# Side-chain swaps in a nanobody against a CENP-V/GFA domain protein

The target is a CENP-V/GFA domain-containing protein from an unclassified Sphingomonas, and the binder is a nanobody, numbered sequentially along its chain. All structures and binding changes here come from computer predictions, not measurements.

Target: MTSPLSGSCHCGAVRVTIPAAPEYINDCNCSLCMTRGAIWGYFPPAAVTVAGETRNYVRADLPDPSLATHWCAVCGTTTHWLALDPGYDRMGGNMRLFDPADYAAVEIRPVDGRSWEG

Starting design: QVQLVESGGGLVQAGGSLRLSCAASGFTDDGYITYWYRQAPGKEREWVAAISGYTGTTRYADSVKGRFTISRDNAKNTVYLQMNSLKPEDTAVYYCNVPDDPDIFHGGSYWGQGTQVTVSA

Predicted structure:
Amino acid sequence: MTSPLSGSCHCGAVRVTIPAAPEYINDCNCSLCMTRGAIWGYFPPAAVTVAGETRNYVRADLPDPSLATHWCAVCGTTTHWLALDPGYDRMGGNMRLFDPADYAAVEIRPVDGRSWEG
Amino acid sequence: QVQLVESGGGLVQAGGSLRLSCAASGFTDDGYITYWYRQAPGKEREWVAAISGYTGTTRYADSVKGRFTISRDNAKNTVYLQMNSLKPEDTAVYYCNVPDDPDIFHGGSYWGQGTQVTVSA
């Protein structure tokens, strides 16, 4: 049995609560993920609480974008991503919001997202 | 390289059945969501059904509930759309769609070539 974990943006205005440490973390090297400074754990959205105001970005430069990344409206810290389809049952949490001890045992997978950028 | 190939379309009389297949290759795992869409001539593409590789959860558009069933065979990396009680208004090109792996953030999606379904009165 595991306890929920809580993380926050730099200024504390946005708090993300997850049910447990993720199965794995992806550390993607694409330009968006690198410049955001985010590493991603994945969860069903119904299991995650995001409290506080965020803003978002959709890659409108793509013909068929599928998700939006979110950041704290106050301090700019990247918090999570959500699919544009509200019925999509997966989301990403930026694990940097959490104490590193909370995910110390979790496998971090390097992901070569840069090679997929055209 | 990810590829999606639809098959199983054809001509069928109203009340009949067809089973569409979407065979996927090139994915690094099987934890992704597959959608079926359709597009009738002169109309916008519309969503039909979805199945999650993460949870197994299925969803359907109201127009097809109770008549269509989406399923997945993980061993064959293939998603099926069983279409029963077909109506002329189901006539369309049917496409399978897998959004780009959201774990990587590339933001696009993969589409098959489409398979024609024609339902005669």
């Amino acid at each position: 049995m595991t306890s929920p974990l809580s993380g926050s943006c730099h200024c504390g205005a946005v708090r993300v609560t997850i049910p447990a440490a993720p199965e794995y973390i992806n550390d993607c090297n694409c330009s968006l993920c690198m410049t955001r400074g985010a590493i991603w754990g994945y969860f069903p959205p119904a299991a995650v609480t995001v409290a506080g105001e965020t803003r978002n970005y959709v890659r409108a430069d793509l013909p068929d974008p599928s998700l939006a990344t979110h950041w704290c409206a106050v301090c700019g810290t990247t918090t999570h991503w959500l699919a544009l389809d509200p019925g999509y049952d997966r989301m990403g949490g930026n694990m940097r919001l959490f104490d590193p001890a909370d995910y110390a045992a979790v496998e971090i997978r390097p992901v070569d997202g840069r090679s997929w950028e055209g | 390289q990810v590829q999606l190939v639809e098959s199983g379309g054809g001509l069928v009389q109203a009340g009949g059945s067809l089973r569409l297949s979407c065979a996927a290759s090139g994915f690094t795992d099987d934890g992704y969501i597959t959608y079926w869409y359709r597009q009738a001539p002169g109309k916008e593409r519309e969503w039909v059904a979805a199945i999650s590789g993460y949870t197994g959860t299925t969803r359907y558009a109201d127009s097809v509930k109770g008549r269509f069933t989406i399923s997945r065979d993980n061993a064959k990396n293939t998603v099926y759309l069983q279409m029963n009680s077909l109506k002329p208004e189901d006539t369309a090109v049917y496409y399978c769609n897998v959004p780009d792996d959201p774990d990587i953030f590339h933001g696009g999606s993969y589409w098959g070539q489409g398979t024609q379904v024609t339902v005669s009165a």

At the start, the binder's CDR1 and CDR2 meet a target loop: I33 lies against target Y88, Y35 and R59 bond to target D85, and S52 and T55 to target D89. In CDR3, D103 pairs with target R90, F105 sits among target C33, W40, L67, T69 and W81, and H106 meets target G113 and W116. Below, residues belong to the binder unless marked as the target's.

## Trial 1: I33→Q + D103→V + Y110→L

Q: I33 touches target Y88, D103 bonds to target Y24, Y42 and R90, and Y110 grazes target W116. What do these swaps do to the starting design?

A: They are predicted to improve binding and are kept. The binder shifts, and Q33 adds hydrogen bonds to target G87 and D89. V103 rests on target Y24, Y42 and R90, while L110 has no lasting contact. D101 takes over the salt bridge to target R90, which may offset the loss of D103.

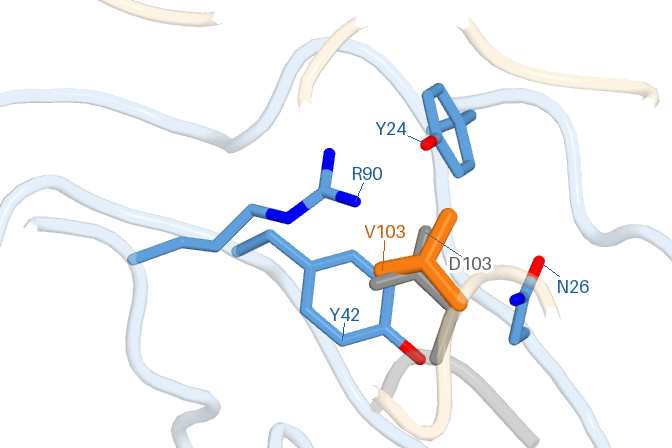
D103→V near target Y24, N26, Y42 and R90, with the old side chain gray, the new one orange and the target blue. These views use one predicted model apiece and draw its polar contacts as dashes; the discussion ignores those that don't recur across predictions.

## Trial 2: Y32→E + D101→T + I104→L

Q: Y32 and I104 only brush the target, while D101 bonds to target Y88 and R90. How does replacing them compare with the best design so far?

A: Predicted binding is about the same, and the swaps are not kept. T101 trades the salt bridge for packing on target L67 and Y88, and L104 grazes target W116. A hydrogen bond from E32 to target Y88 may compensate.

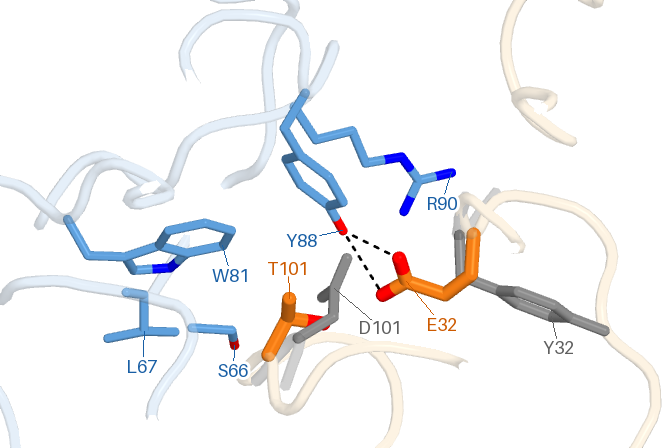
D101→T and Y32→E with target L67, Y88 and R90.

## Trial 3: Y54→W + P99→L + H106→F

Q: Y54 lies on target F43, P44, D89 and R90, P99 on target Y88, and H106 on target C28. What do larger hydrophobic side chains do?

A: The modelled interaction gets stronger, and all three carry forward. F106 occupies the pocket of target L32, C33, W40, L67, T69 and W81. W54 also reaches target Y42, and L99 adds target S66 and L67. Burying more nonpolar surface is the likely benefit.

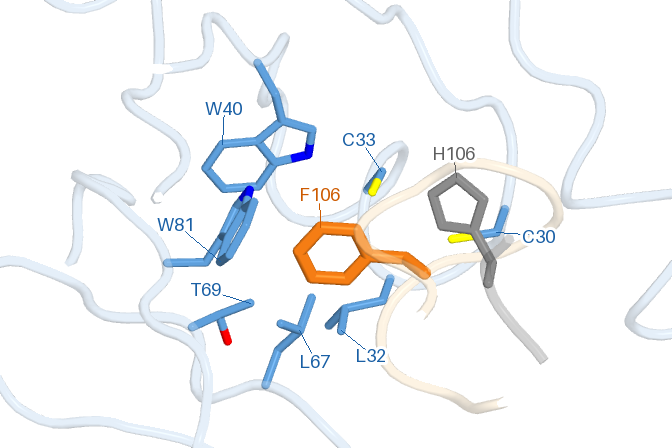
H106→F among target L32, C33, W40, L67 and W81.

## Trial 4: Q33→L + W54→Y + V103→G

Q: Q33 hydrogen-bonds to target D89, W54 spans target Y42 to P44 plus D89 and R90, and V103 makes only glancing contact. What happens when all three change?

A: The swaps are expected to hurt greatly and are dropped. L33 cannot hydrogen-bond through its side chain, and Y54 loses target Y42 and D89. G103 barely reaches the target and may also loosen CDR3.

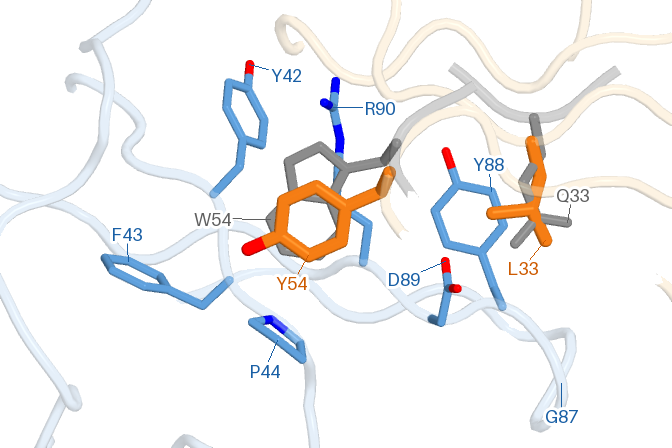
W54→Y and Q33→L with target Y42, Y88, D89 and R90.

## Trial 5: Q33→L + D101→P

Q: Q33 bonds to target D89, and D101 to target Y42, Y88 and R90. What if both become nonpolar?

A: This is predicted to impair binding severely, so neither stays. L33 keeps only target Y88, and P101 only target L67. Proline lacks both a charge and a backbone NH, and probably reshapes the loop, since L99 and P102 lose contacts too.

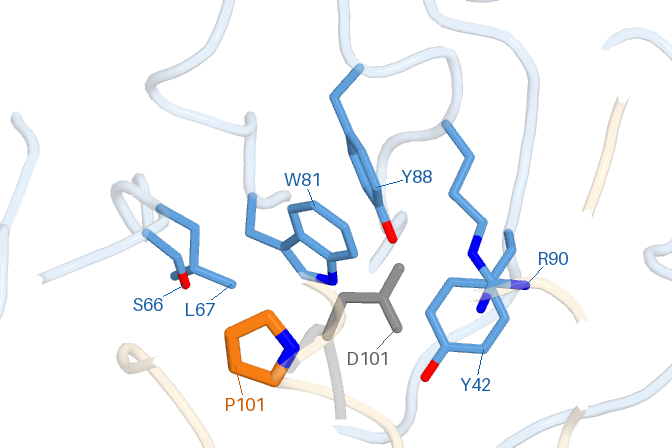
D101→P near target Y42, L67, Y88 and R90.

## Trial 6: D29→W + Y35→T + R59→Y

Q: D29 bonds to target Y24 and R90, while Y35 and R59 both hold target D85. How does this set fare?

A: The modelled interaction gets far weaker, and the set is discarded. No reliable pose emerges, so new contacts are unknown. Removing two salt bridges, along with both of these links to target D85, is a plausible cause.

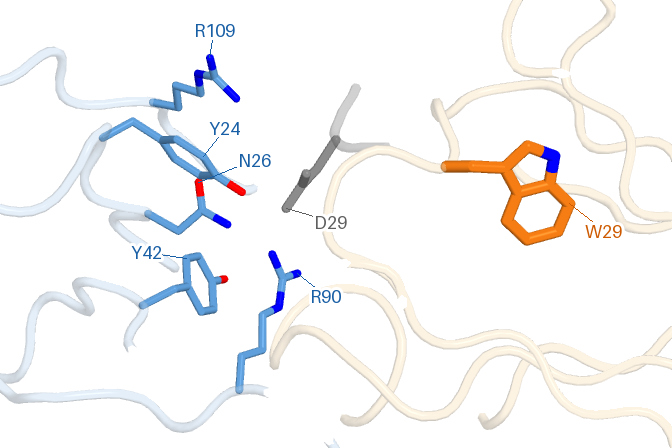
D29→W, laid onto the earlier design's pose, near target Y24 and R90.

## Trial 7: W54→Y + L99→Y + F106→W

Q: W54 covers the patch by target F43, L99 touches target S66, L67 and Y88, and F106 sits by target W40 and W81. What do different rings do?

A: They are expected to hurt and are not kept. Y54 covers less, Y99 adds target A83, and W106 exchanges target W40 for C30. The bulkier residues may displace D101, which loses its hydrogen bonds to target Y42 and Y88.

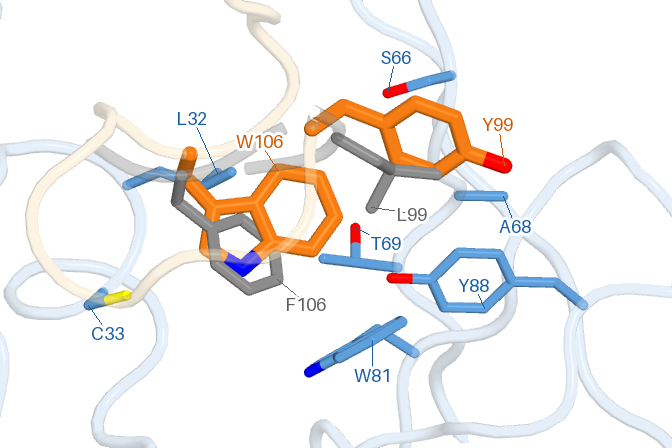
F106→W and L99→Y with target C33, S66, W81 and Y88.

## Trial 8: P102→I + S109→G

Q: P102 touches target C28 and W40 and makes backbone bonds to target N26 and Y42. S109 bonds to the backbone of target D64. What follows from swapping both?

A: The pair is expected to help and joins the best design so far. The pose moves: I102 lies on target V111 and W116, and G109 has no stable contact. F105 now occupies the pocket by target W81, with F106 beside target W116. Extra backbone freedom may permit this rearrangement.

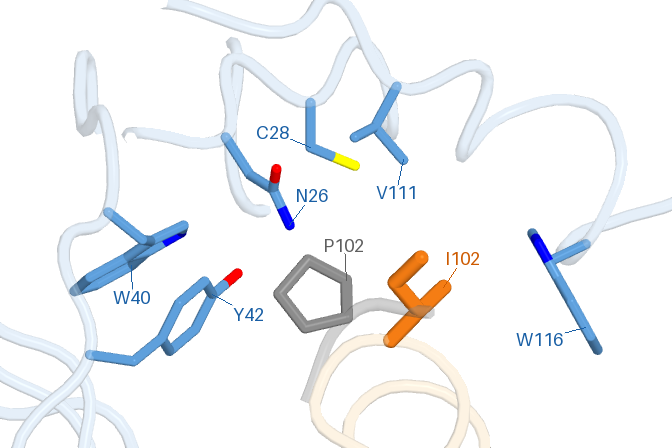
P102→I with target C28, W40, V111 and W116.

## Trial 9: Y32→R + F105→L + G108→D

Q: Y32 has no regular partner, F105 sits among target L32, C33, W40, L67 and W81, and G108 pairs backbones with target D64. What is the effect?

A: Modelled binding gets stronger, and the swaps are kept. R32 finds no partner, L105 packs only on target C33 and L67, and D108 keeps the backbone bond but sets its charge beside target D64. Although D101 gains a hydrogen bond to target Y24, the contacts do not readily explain the result.

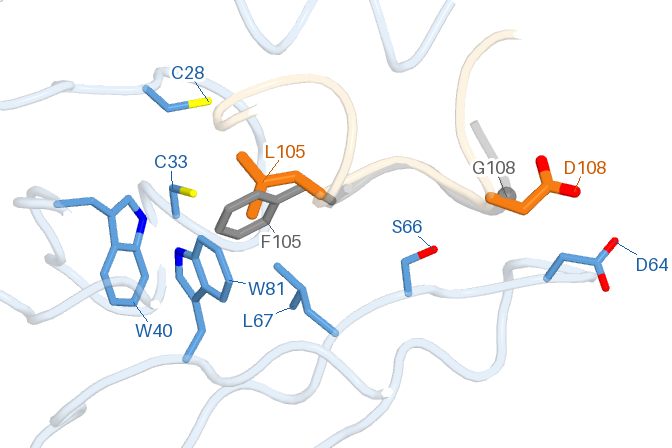
F105→L and G108→D with target C33, D64, L67 and W81.

## Trial 10: D101→T + F106→I

Q: D101 bonds to target Y24 and R90, and F106 lies against target C30, G113, W116 and E117. What do two branched side chains do?

A: They are predicted to impair binding sharply and are dropped. T101 touches target R90 without a salt bridge, and I106 loses target E117. Threonine at 101 was tolerated in trial 2, so the cost may come from I106 or depend on the changed pose.

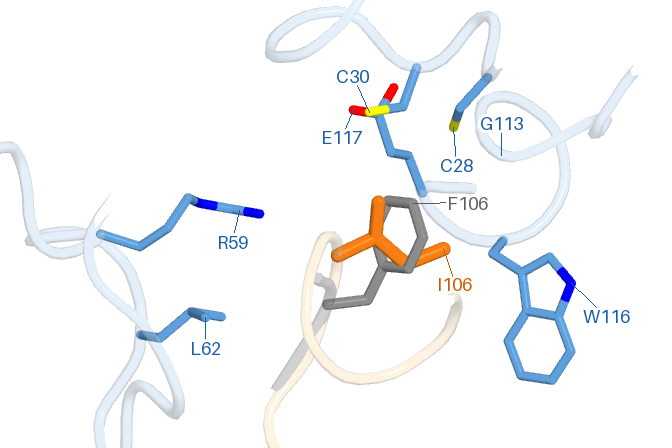
F106→I near target C30, G113, W116 and E117.

## Trial 11: I102→F + F106→R + D108→N

Q: I102 and F106 flank target W116, and D108 lies against target D64. How do these replacements compare?

A: The modelled interaction gets weaker, so the best design so far stands. F102 keeps the same partners, N108 moves to the backbone of target P63, and R106 retains only target W116. Lost packing at 106 may outweigh any relief of charge repulsion at 108.

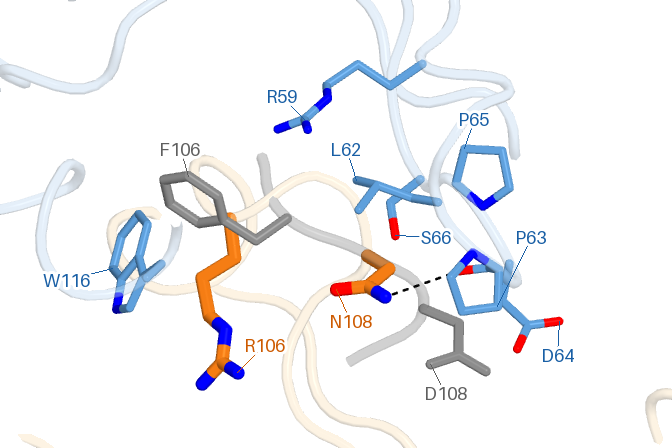
F106→R and D108→N with target P63, D64 and W116.

## Trial 12: Q33→M + D101→F + G107→Q

Q: Q33 rests on target Y88, D101 pairs with target R90, and the G107 backbone bonds to target S66. What does added bulk do?

A: It is expected to hurt badly and is not kept. The pose shifts, with M33 still on target Y88 and Q107 reaching target R59 and L67. F101 moves to the surface around target W81. That packing apparently cannot offset the rearrangement and the lost salt bridges to target R90 and R109.

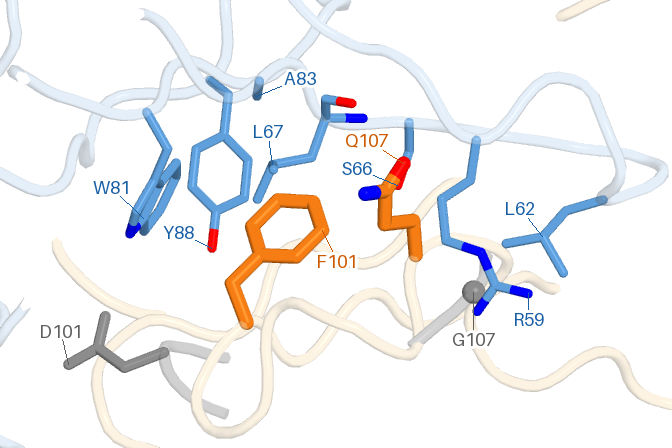
D101→F and G107→Q with target S66, L67, W81 and Y88.

## Trial 13: D30→A + L99→H + F106→Y

Q: D30 pairs with target R109, L99 touches target S66 and Y88, and F106 adjoins target W116. What happens here?

A: The swaps are predicted to impair binding and are set aside. A30 loses contact, though D29 picks up the salt bridge. H99 hydrogen-bonds to target S66, while Y106 loses target G113 and E117. Added polarity may suit these two packing positions poorly.

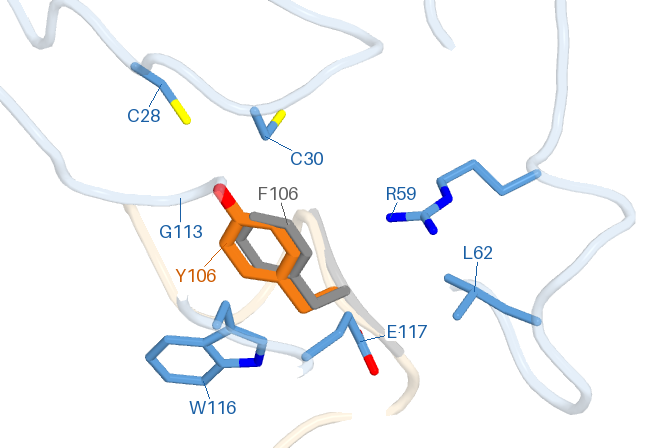
F106→Y near target C30, G113, W116 and E117.

## Trial 14: D30→Y + T55→N + L99→D

Q: D30 contacts target Y24 and R109, T55 bonds to target D89, and L99 rests on target Y88. How does this combination fare?

A: Predicted binding is much weaker, and nothing carries forward. The model cannot place the binder with confidence. Losing the acid at 30 while putting one against an aromatic ring at 99 could be responsible.

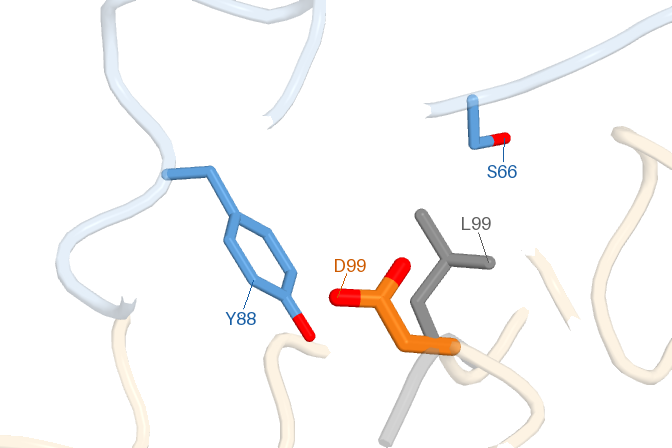
L99→D, laid onto the earlier design's pose, near target S66 and Y88.

## Trial 15: S52→T + D100→L + V103→E

Q: S52 bonds to target D89, D100 skims target Y88, and V103 lies on target W116. What do these swaps bring?

A: They are expected to hurt considerably and are dropped. Without a dependable pose, the cause is uncertain. Glutamate may be costly to bury against target W116, and threonine's methyl may crowd target D89.

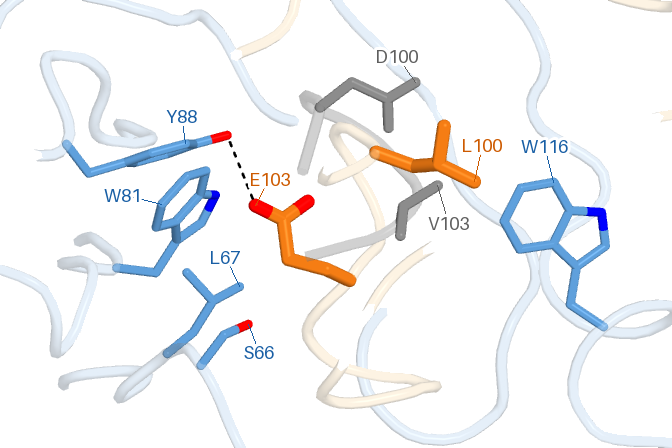
V103→E and D100→L with target W81, Y88 and W116.

## Trial 16: Q33→I + D101→P + D108→G

Q: Q33 touches target Y88, D101 bonds to target Y24 and R90, and D108 adjoins target D64. What if 33 and 108 revert while 101 becomes proline?

A: The modelled interaction gets far weaker, and the set is rejected. I33 keeps target Y88, and G108 adds a backbone bond to target S66. P101 retains only target Y42, making proline a likely culprit, as in trial 5, though both trials also replace Q33.

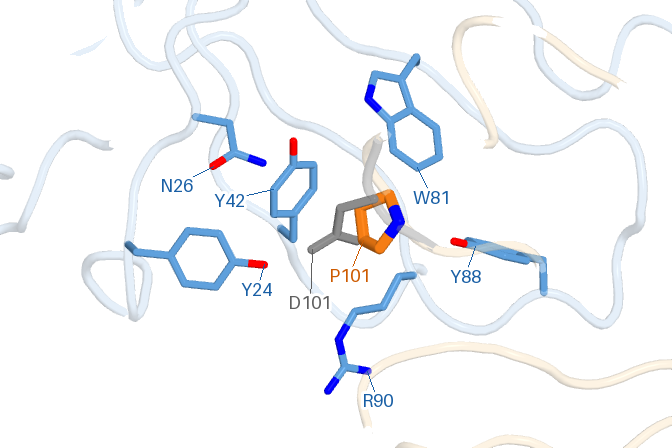
D101→P near target Y24, Y42 and R90.

## Trial 17: R59→Q + L99→F + D108→Y

Q: R59 pairs with target D85, L99 touches target S66 and Y88, and D108 meets target D64. What is the result?

A: The set is predicted to impair binding greatly and is not kept. No trustworthy pose is found. Glutamine cannot form the salt bridge, and the two rings may crowd CDR3.

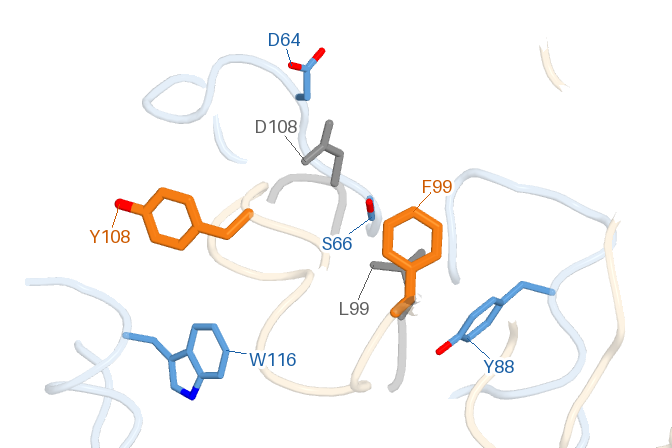
D108→Y and L99→F, laid onto the earlier design's pose, with target D64, S66 and Y88.

## Trial 18: W54→Y + R59→Y + D108→N

Q: W54 lies on target Y88 and R90, R59 holds target D85, and D108 pairs backbones with target D64. How do these swaps compare?

A: They are expected to hurt substantially and are dropped. Y54 trades target Y88 for P44, N108 keeps the backbone bond, and Y59 merely brushes target G87 and D89. The missing salt bridge is a likely factor, as in trials 6 and 17.

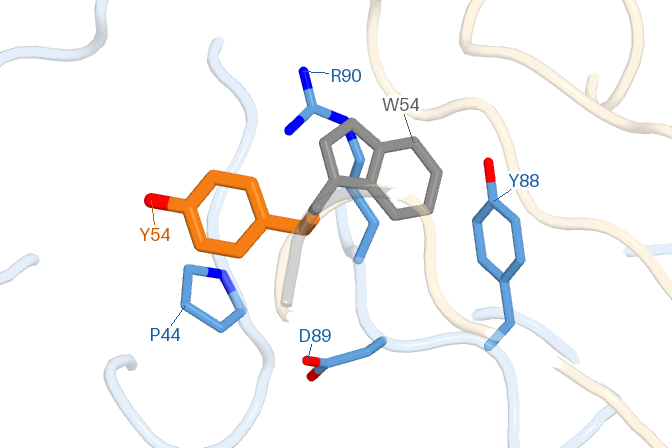
W54→Y near target P44, Y88, D89 and R90.

## The final design

The best design overall comes from trial 9 and combines the swaps of trials 1, 3, 8 and 9. Its interface is confidently modelled, and it is predicted to bind far better than the start.

Final design: QVQLVESGGGLVQAGGSLRLSCAASGFTDDGRQTYWYRQAPGKEREWVAAISGWTGTTRYADSVKGRFTISRDNAKNTVYLQMNSLKPEDTAVYYCNVLDDIVILFGDGLWGQGTQVTVSA

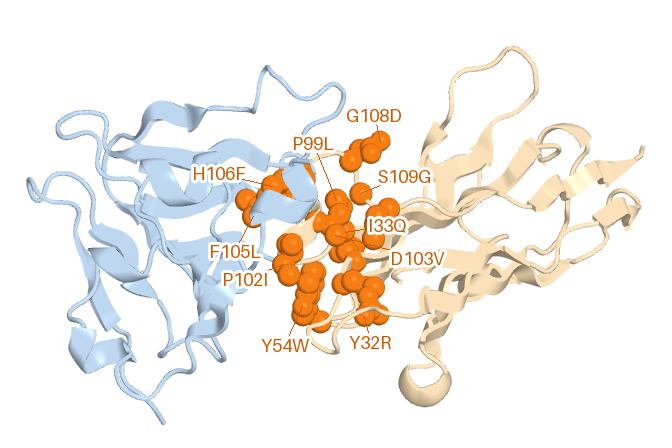
The final complex, with the target pale blue, the binder pale orange and side chains that differ from the start as orange spheres.

## What this target wants from a binder

Because swaps always came in groups, preferences at single positions are inferences.

Along target D85 to R90, the predictions favor matched polar partners: Y35 and R59 for target D85, small hydroxyl side chains at 52 and 55 for target D89, and aspartate at 101 for target R90. Q33, W54 and L99 surround target Y88, and D30 supplies an acid for target R109.

Elsewhere they favor a hydrophobic CDR3. I102, V103, F106 and L110 gather around target W116, while I104 and L105 cover the region of target C33, L67 and W81. The backbone at 107 and 108 bonds to target S66 and D64.

The predictions argue against removing R59, shrinking W54, making 33 nonpolar, or placing proline or phenylalanine at 101. They also disfavor charge at 99, 103 or 106, and rings at 99. Once phenylalanine occupies 106, every set that replaces it is predicted to bind less well.